The target is an Archease domain-containing protein from Atribacterota.

Target sequence: MKSYEVLSHTADIGIVAWGKSLEEVFAHSAQGLFYLIAENPCYNLTFETTVAVDGNDYEDLLVTWLNELLYLFDVEQVFLCEFEIKEIGQYFIKARVRGELFNSTKYPLKHSVKACTYYEARVEEQKPDLWRAQFYLDI

Starting binder sequence: QSKKLRKKAFALADKMMEKAYESDEEVEVIIEVEEDEEILFARFLRIGGAFILIFSPNPADLLLQ

Here is the predicted structure of the unmutated complex.
């Protein structure tokens, strides 16, 4: 019988995502983020908006992108389900995101994610057509 | 979290990702790596076509129960 719960846990949760392109790895990173927030089946995507953010490099762009999505979750009370990257480069991303109003009574929150941090964030092309992103979430 | 533990977990996940490209089946693998009396828990899974690794020193963060 194990008793884990008494550990003084203040650590972040780490995520790695892979994609065949820079666009795909950013979309997959967002999917991973929202998977940690809740298991929402996304049956009725009535929310849609465009997200555009700037960054100083791929890692700053990733962190800024994910924090903008978290901002939408907090302010608009929406669970985001689809992430269509329209434009992306080293310094910018523009995406159309879709989701629905979040009902935590119906779909319980798995984690209360406070932020995506810069701690050891990384975005790299491991080989042609294989991108990898890693990031940490402050829970 | 030890960088050695993360390197071990990432290496395993990279291998699983390469193998899973060959299948459309759902994939979920629980990984435990241990180094110097520290343990890192990880969960490798496919979410809507995306391969994701989630990792933490606390298994409750991964909902492993």
């Amino acid at each position: 019988m194990k008793s884990y719960e008494v550990l003084s846990h203040t650590a972040d949760i780490g995520i790695v995502a892979w994609g065949k392109s820079l666009e795909e790895v950013f979309a997959h990173s967002a999917q991973g983020l929202f998977y940690l927030i809740a298991e929402n089946p996304c049956y009725n995507l009535t929310f849609e908006t465009t997200v555009a953010v700037d960054g100083n490099d791929y890692e700053d762009l990733l962190v800024t992108w994910l924090n903008e999505l978290l901002y939408l979750f907090d302010v608009e009370q929406v669970f985001l389900c689809e992430f269509e990257i329209k434009e992306i480069g080293q310094y910018f991303i523009k995406a159309r995101v879709r989701g629905e109003l979040f009902n935590s009574t119906k779909y319980p929150l798995k984690h209360s994610v406070k932020a995506c941090t810069y701690y050891e964030a990384r975005v790299e092309e491991q080989k042609p057509d294989l991108w990898r992103a890693q990031f940490y979430l402050d829970i | 979290q030890s960088k050695k533990l993360r390197k071990k977990a990432f290496a395993l996940a990279d291998k699983m990702m390469e193998k899973a490209y060959e299948s459309d089946e759902e994939v979920e693998v629980i990984i435990e790596v241990e180094e110097d009396e520290e343990i890192l828990f990880a969960r490798f899974l496919r979410i809507g076509g995306a391969f994701i690794l989630i990792f933490s020193p606390n298994p409750a963060d991964l909902l492993l129960q």

All structures and outcomes described here are computational predictions, not measurements.

## Trial 1: positions 52, 56 and 59

The binder receives I52->S, S56->Y and P59->L. On its third strand, I52 rests against target A17 and G32, and S56 grazes target D12; P59, in the second helix, has no lasting contact. Put simply, these mutations are predicted to make the binder stick far less tightly.

S52 only brushes target V16 and W18, Y56 meets target I13, and binder A13 and D14 lose their hold on W18. Replacing a hydrophobic contact with a small polar group at 52 is a likely cause. The starting design remains the parent sequence, the best so far and the base for new mutations.

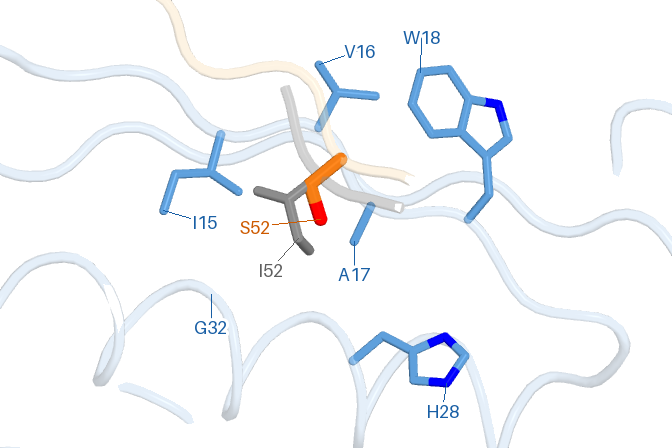
I52->S near target A17 and G32, with the old side chain gray, the new one orange and target residues blue. Throughout, dashed lines are the polar contacts of just the one model drawn; the text follows the consensus of the predictions, so the two can differ.

## Trial 2: positions 50 and 59

Next come A50->E and P59->A. Binder A50, on the third strand, sits against target H28. The pair renders the binder far less potent in predicted binding, and is dropped.

E50 still touches H28 and A59 makes no steady contact, so the contacts do not explain the loss. Possibly a long, charged side chain fits poorly where a methyl group sat.

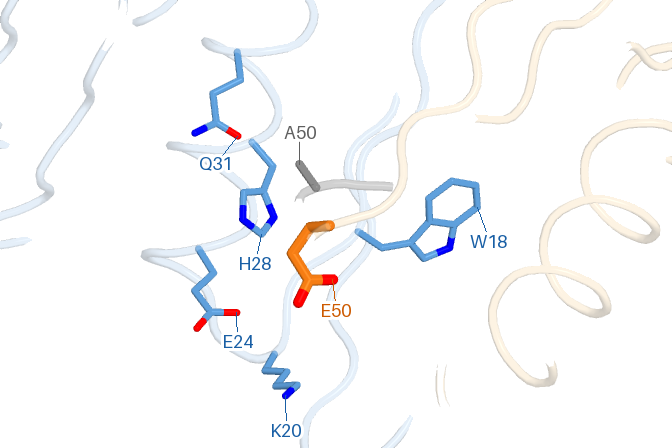
A50->E beside target E24, H28 and Q31.

## Trial 3: positions 12 and 61

This trial combines L12->I and D61->L. Binder L12, in the first helix, has no stable target partner. D61, in the second, touches target I13 and makes a backbone hydrogen bond to target H111. Assessed computationally, the variant outperforms the parent sequence.

L61 keeps both interactions and also leans on H111, while binder S56 gains a hydrogen bond to the backbone of target D12. Leucine probably suits the nonpolar I13 better than a carboxylate does. Both mutations are carried forward.

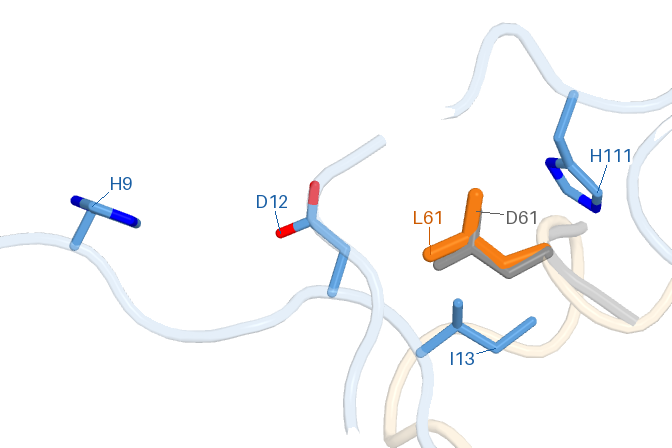
D61->L with target D12, I13 and H111.

## Trial 4: positions 6 and 10

R6->H and F10->Y alter the binder's first helix. R6 forms a salt bridge with target E120 and a hydrogen bond to target Y136; F10 lies against target V16, R132 and Q134. With these mutations, the modelled complex seems far more loosely bound, so neither is kept.

H6 retains the hydrogen bond but not the salt bridge. Y10 adds a hydrogen bond to Q134 but leaves R132. The lost charge pair is a plausible cause, though the tyrosine may contribute.

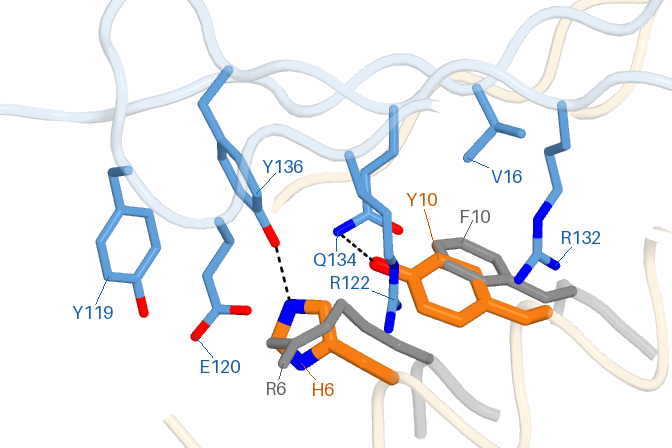
R6->H and F10->Y among target E120, R132, Q134 and Y136.

## Trial 5: positions 17, 54 and 55

The mutations are M17->I, I54->V and F55->Y. First-helix M17 contacts target W18 and L130. On the third strand, I54 contacts target Y35 and L36, while F55 pairs its backbone with target G14 and covers G14, I15, V16 and Y136. Compared with the parent sequence, the set produces about equivalent predicted binding and is not adopted.

I17 keeps both partners, the shorter V54 loses Y35, and Y55 loses V16 but hydrogen-bonds to Y136. Small gains and losses may cancel.

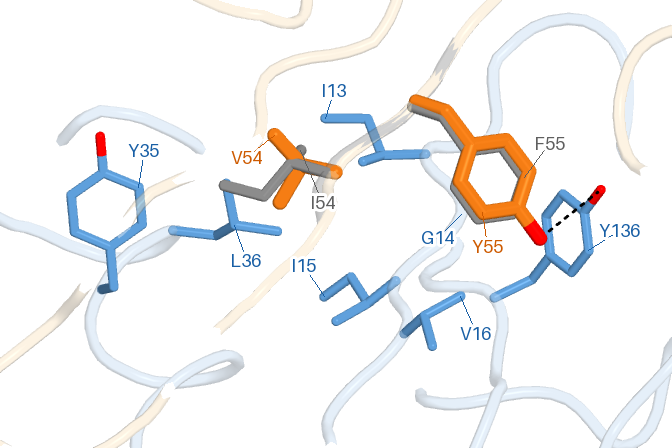
F55->Y and I54->V with target G14, Y35, L36 and Y136.

## Trial 6: positions 17 and 58

M17->A shortens the binder side chain spanning target W18 and L130, and N58->D changes a loop residue without a steady partner. Put simply, the binder is expected to stick less tightly, and the parent sequence stays.

Binder A17 reaches only W18, although binder Y21 now touches L130. Either the reduced hydrophobic surface or the new loop charge could be responsible.

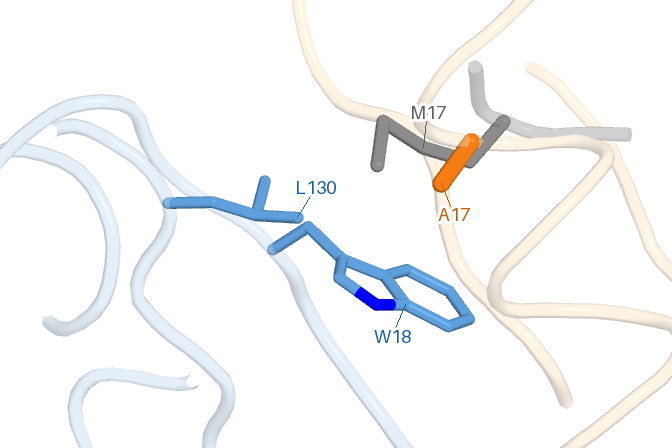
M17->A next to target W18 and L130.

## Trial 7: positions 16, 45 and 55

Here M16->L and L45->F accompany F55->Y. Binder M16, in the first helix, has no regular contact; L45, on the second strand, rests on target Y35; F55 covers target G14 through V16 and Y136. The three render the binder more potent in predicted binding, and all enter the parent sequence.

F45 stays on Y35, and Y55 keeps its predecessor's partners except V16. Since F55->Y brings no net gain in trial 5, aromatic contact between F45 and Y35 is an attractive explanation, but it is not tested alone.

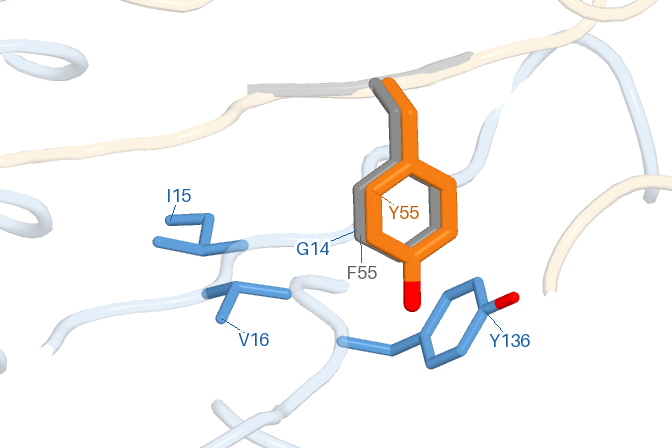
F55->Y against target G14, I15, V16 and Y136.

## Trial 8: positions 44 and 55

F44->M and Y55->I replace two binder rings. F44, on the second strand, contacts target W18, and Y55 contacts target G14, I15 and Y136. Assessed in the model, the variant underperforms the parent sequence by a wide margin and is discarded.

M44 hardly reaches W18, which also loses binder A13 and D14. I55 keeps the backbone pairing but touches only G14. The rings probably provide broad coverage that these replacements cannot.

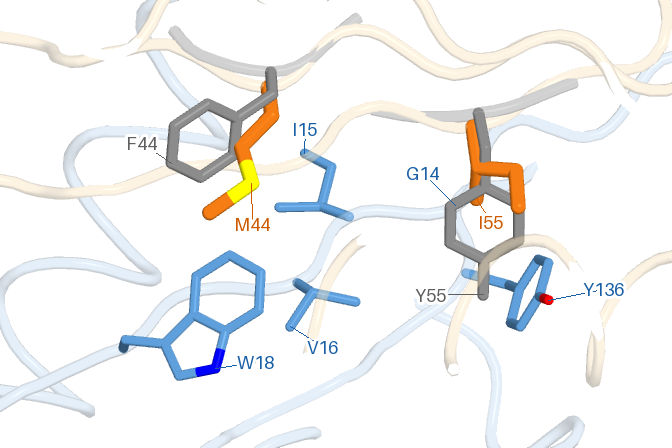
Y55->I and F44->M with target G14, I15, W18 and Y136.

## Trial 9: positions 51 and 62

The binder takes F51->Y and L62->V. Third-strand F51 only skims target V16, A17 and W18, and second-helix L62 touches target I13. With this pair, the predicted complex seems more tightly bound, and both mutations are retained.

Y51 makes a backbone-to-backbone hydrogen bond with W18, while V62 lets go of I13. Binder Y21 gains target D129 and L130, and binder G48 bonds to target Q31, although binder D14 loses its bonds to target W18 and R132. Longer strand pairing may explain the gain, in which case the side-chain changes act indirectly.

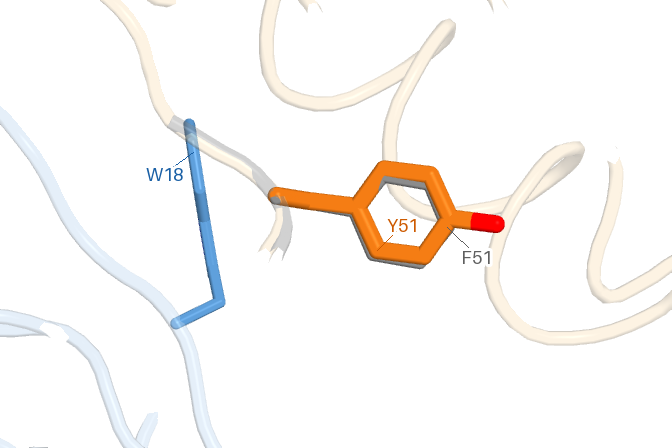
F51->Y alongside target W18.

## Trial 10: positions 53, 54 and 55

L53->S, I54->R and Y55->Q change consecutive residues of the binder's third strand. L53 pairs with the backbone of target V16 and contacts V16 and W18. I54 touches target I13 and L36, and Y55 engages target G14, I15 and Y136. Compared with the parent sequence, these mutations produce far looser predicted binding and are rejected.

The variant cannot be placed reliably on the target, so its contacts are unknown. Strand pairing probably needs the support of hydrophobic side chains.

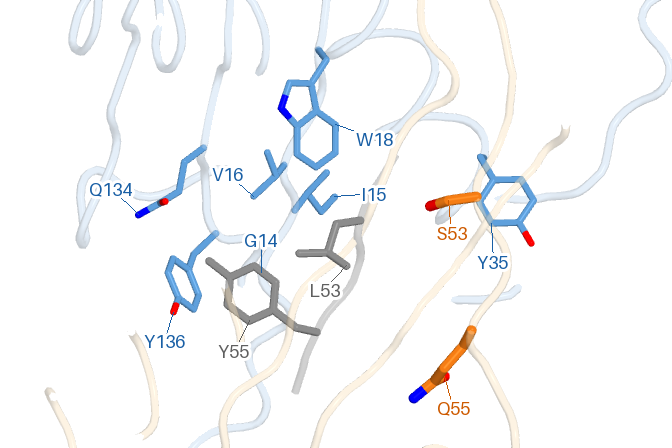
Y55->Q and L53->S, overlaid on the parent sequence's pose, near target G14, V16, W18 and Y136.

## Trial 11: positions 48 and 65

G48->D and Q65->N both fall in binder loops. G48 makes a backbone hydrogen bond to target Q31; Q65 touches target Y35 and hydrogen-bonds to target H111. Put simply, the binder is predicted to stick much as before, so the parent sequence stands.

D48 preserves the backbone bond, which apparently does not require glycine. N65 leaves Y35 but settles against H111, its amide still hydrogen-bonding there.

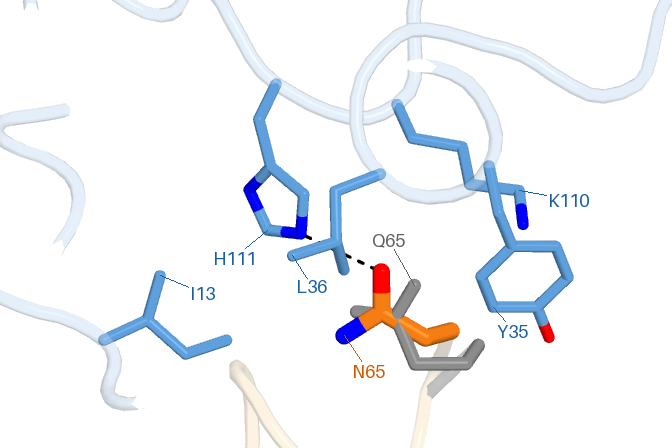
Q65->N near target Y35 and H111.

## Trial 12: positions 17, 53 and 61

This trial makes M17->Q, L53->F and L61->D. Binder M17 contacts target W18 and L130, L53 contacts target V16 and W18, and L61 now rests on target I139. The combination renders the binder less potent in computed binding and is set aside.

Q17 loses L130, F53 keeps its partners, and D61 lies against target I13. Binder Y51 loses its backbone bond to W18, and binder Y21 releases target D129 and L130. A preference for leucine at 61 would agree with trial 3, but any of the three may contribute.

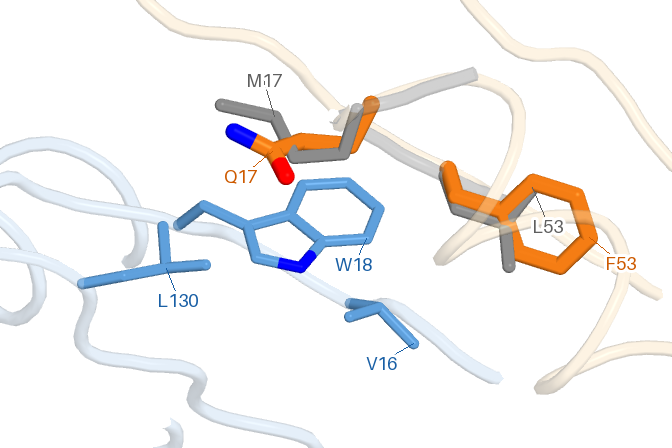
L53->F and M17->Q with target V16, W18 and L130.

## Trial 13: positions 32 and 65

E32->V joins Q65->N. Binder E32, on the first strand, has no persistent contact, while Q65 reaches target Y35 and H111. Assessed by prediction, the variant performs like the parent sequence, which is kept.

V32 finds no partner and N65 again holds H111, probably leaving the interface little changed.

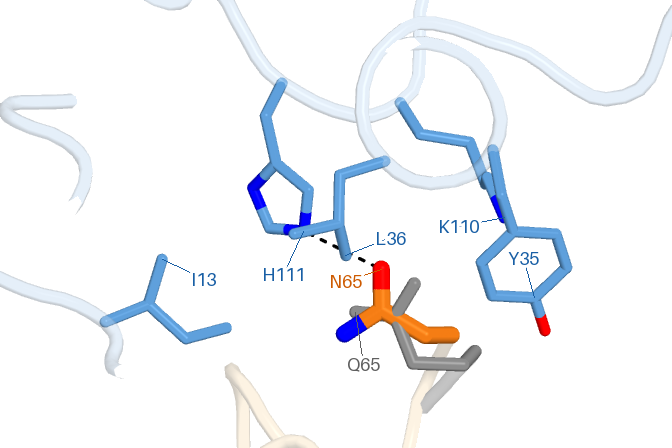
Q65->N with target Y35, K110 and H111.

## Trial 14: positions 13 and 53

A13->Q and L53->Q introduce two glutamines. Binder A13, in the first helix, touches target W18, and L53 covers target V16 and W18. With both mutations, the modelled complex seems much more loosely bound, and neither survives.

Q13 reaches V16 and W18 and hydrogen-bonds to target R132. Q53 keeps its backbone pairing but no longer nestles against V16. Burying polar amides on this hydrophobic patch likely costs more than a new hydrogen bond returns.

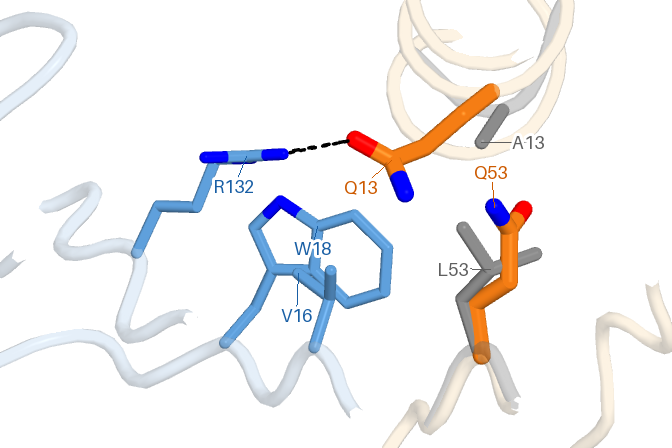
L53->Q and A13->Q around target V16, W18 and R132.

## Trial 15: positions 47 and 48

I47->V is paired with G48->D. Binder I47, on the second strand, leans on target Y35, and G48 bonds through its backbone to target Q31. Compared with the parent sequence, the pair produces similar predicted binding and is not taken up.

Both interactions persist, suggesting that the smaller valine still offers Y35 enough hydrophobic surface.

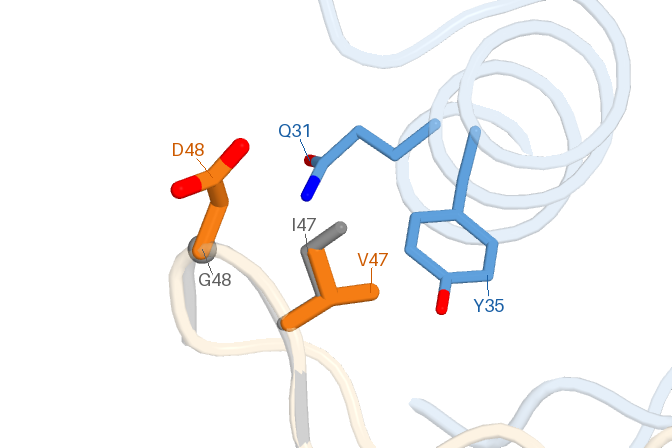
I47->V and G48->D beside target Q31 and Y35.

## Trial 16: positions 17 and 65

M17->A now comes with Q65->N. Binder M17 spans target W18 and L130, and Q65 spans target Y35 and H111. Put simply, the binder is expected to stick about as tightly as before, and the parent sequence is unchanged.

Binder A17 touches only W18, N65 holds H111, and binder D14 regains its bonds to target W18 and R132. Those bonds may compensate for the smaller side chain. Alternatively, the loss in trial 6 may come from N58->D.

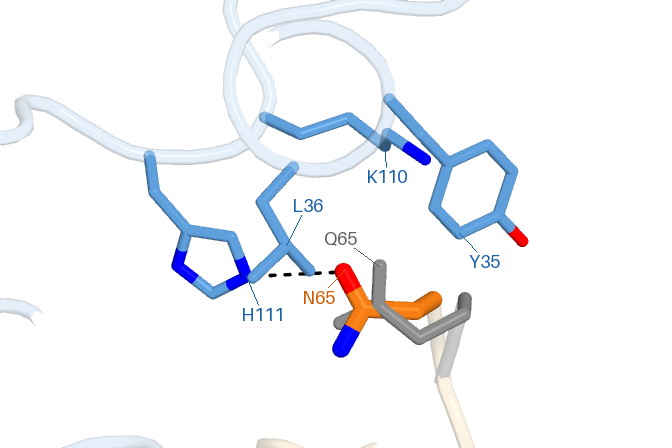
Q65->N among target Y35, L36 and H111.

## Trial 17: positions 44 and 48

The mutations are F44->L and G48->D. Binder F44 lies on target W18, and G48 bonds to target Q31. They render the binder neither more nor less potent in predicted binding, and are not carried forward.

L44 and D48 maintain those contacts. Position 44 therefore seems to need no ring, provided its side chain still reaches W18, as the methionine in trial 8 scarcely does.

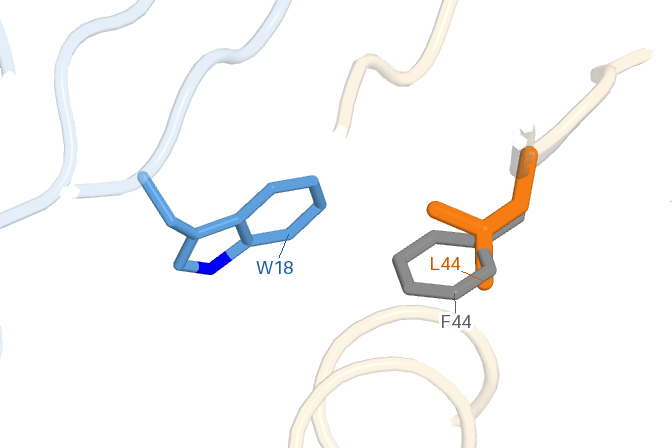
F44->L against target W18.

## What the predictions favor

The best design overall is the parent sequence established in trial 9: QSKKLRKKAFAIADKLMEKAYESDEEVEVIIEVEEDEEILFARFFRIGGAYILIYSPNPALVLLQ

It carries L12->I, M16->L, L45->F, F51->Y, F55->Y, D61->L and L62->V. Its interface is modelled with confidence, and its predicted binding is far better than that of the starting design.

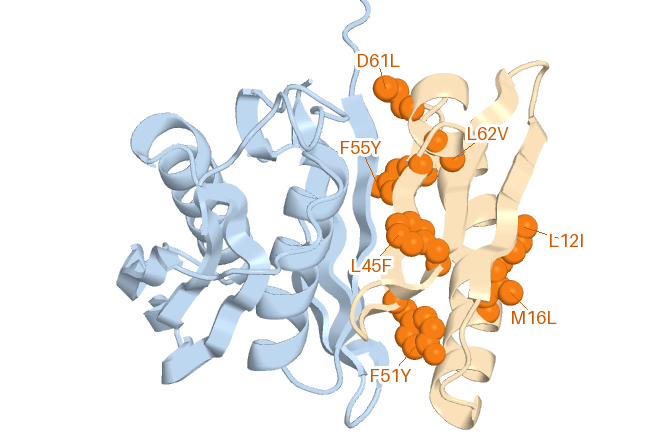
The final complex, with the target pale blue, the binder pale orange and side chains that differ from the start as orange spheres.

The predictions favor a binder strand that pairs with the target's, joining the backbones of binder positions 51, 53 and 55 to target W18, V16 and G14. Because mutations come in groups, individual side-chain preferences are inferences. This strand does best with largely hydrophobic residues: isoleucine at 52, leucine at 53, isoleucine or valine at 54, and an aromatic ring at 55 that reaches target Y136.

Around the strand, the models favor nonpolar cover for target W18 from binder positions 13, 44 and, less strictly, 17, and for target Y35 from binder F45 and an isoleucine or valine at 47. They also favor a small residue at 50 against target H28, leucine at 61, and arginine at 6 opposite target E120. Binder positions 32, 48 and 65 tolerate the replacements tried.

The changes to avoid, according to these predictions, are polar or charged side chains at binder positions 13, 50 and 52 through 55, removal of the ring at 55, and loss of the salt bridge at 6.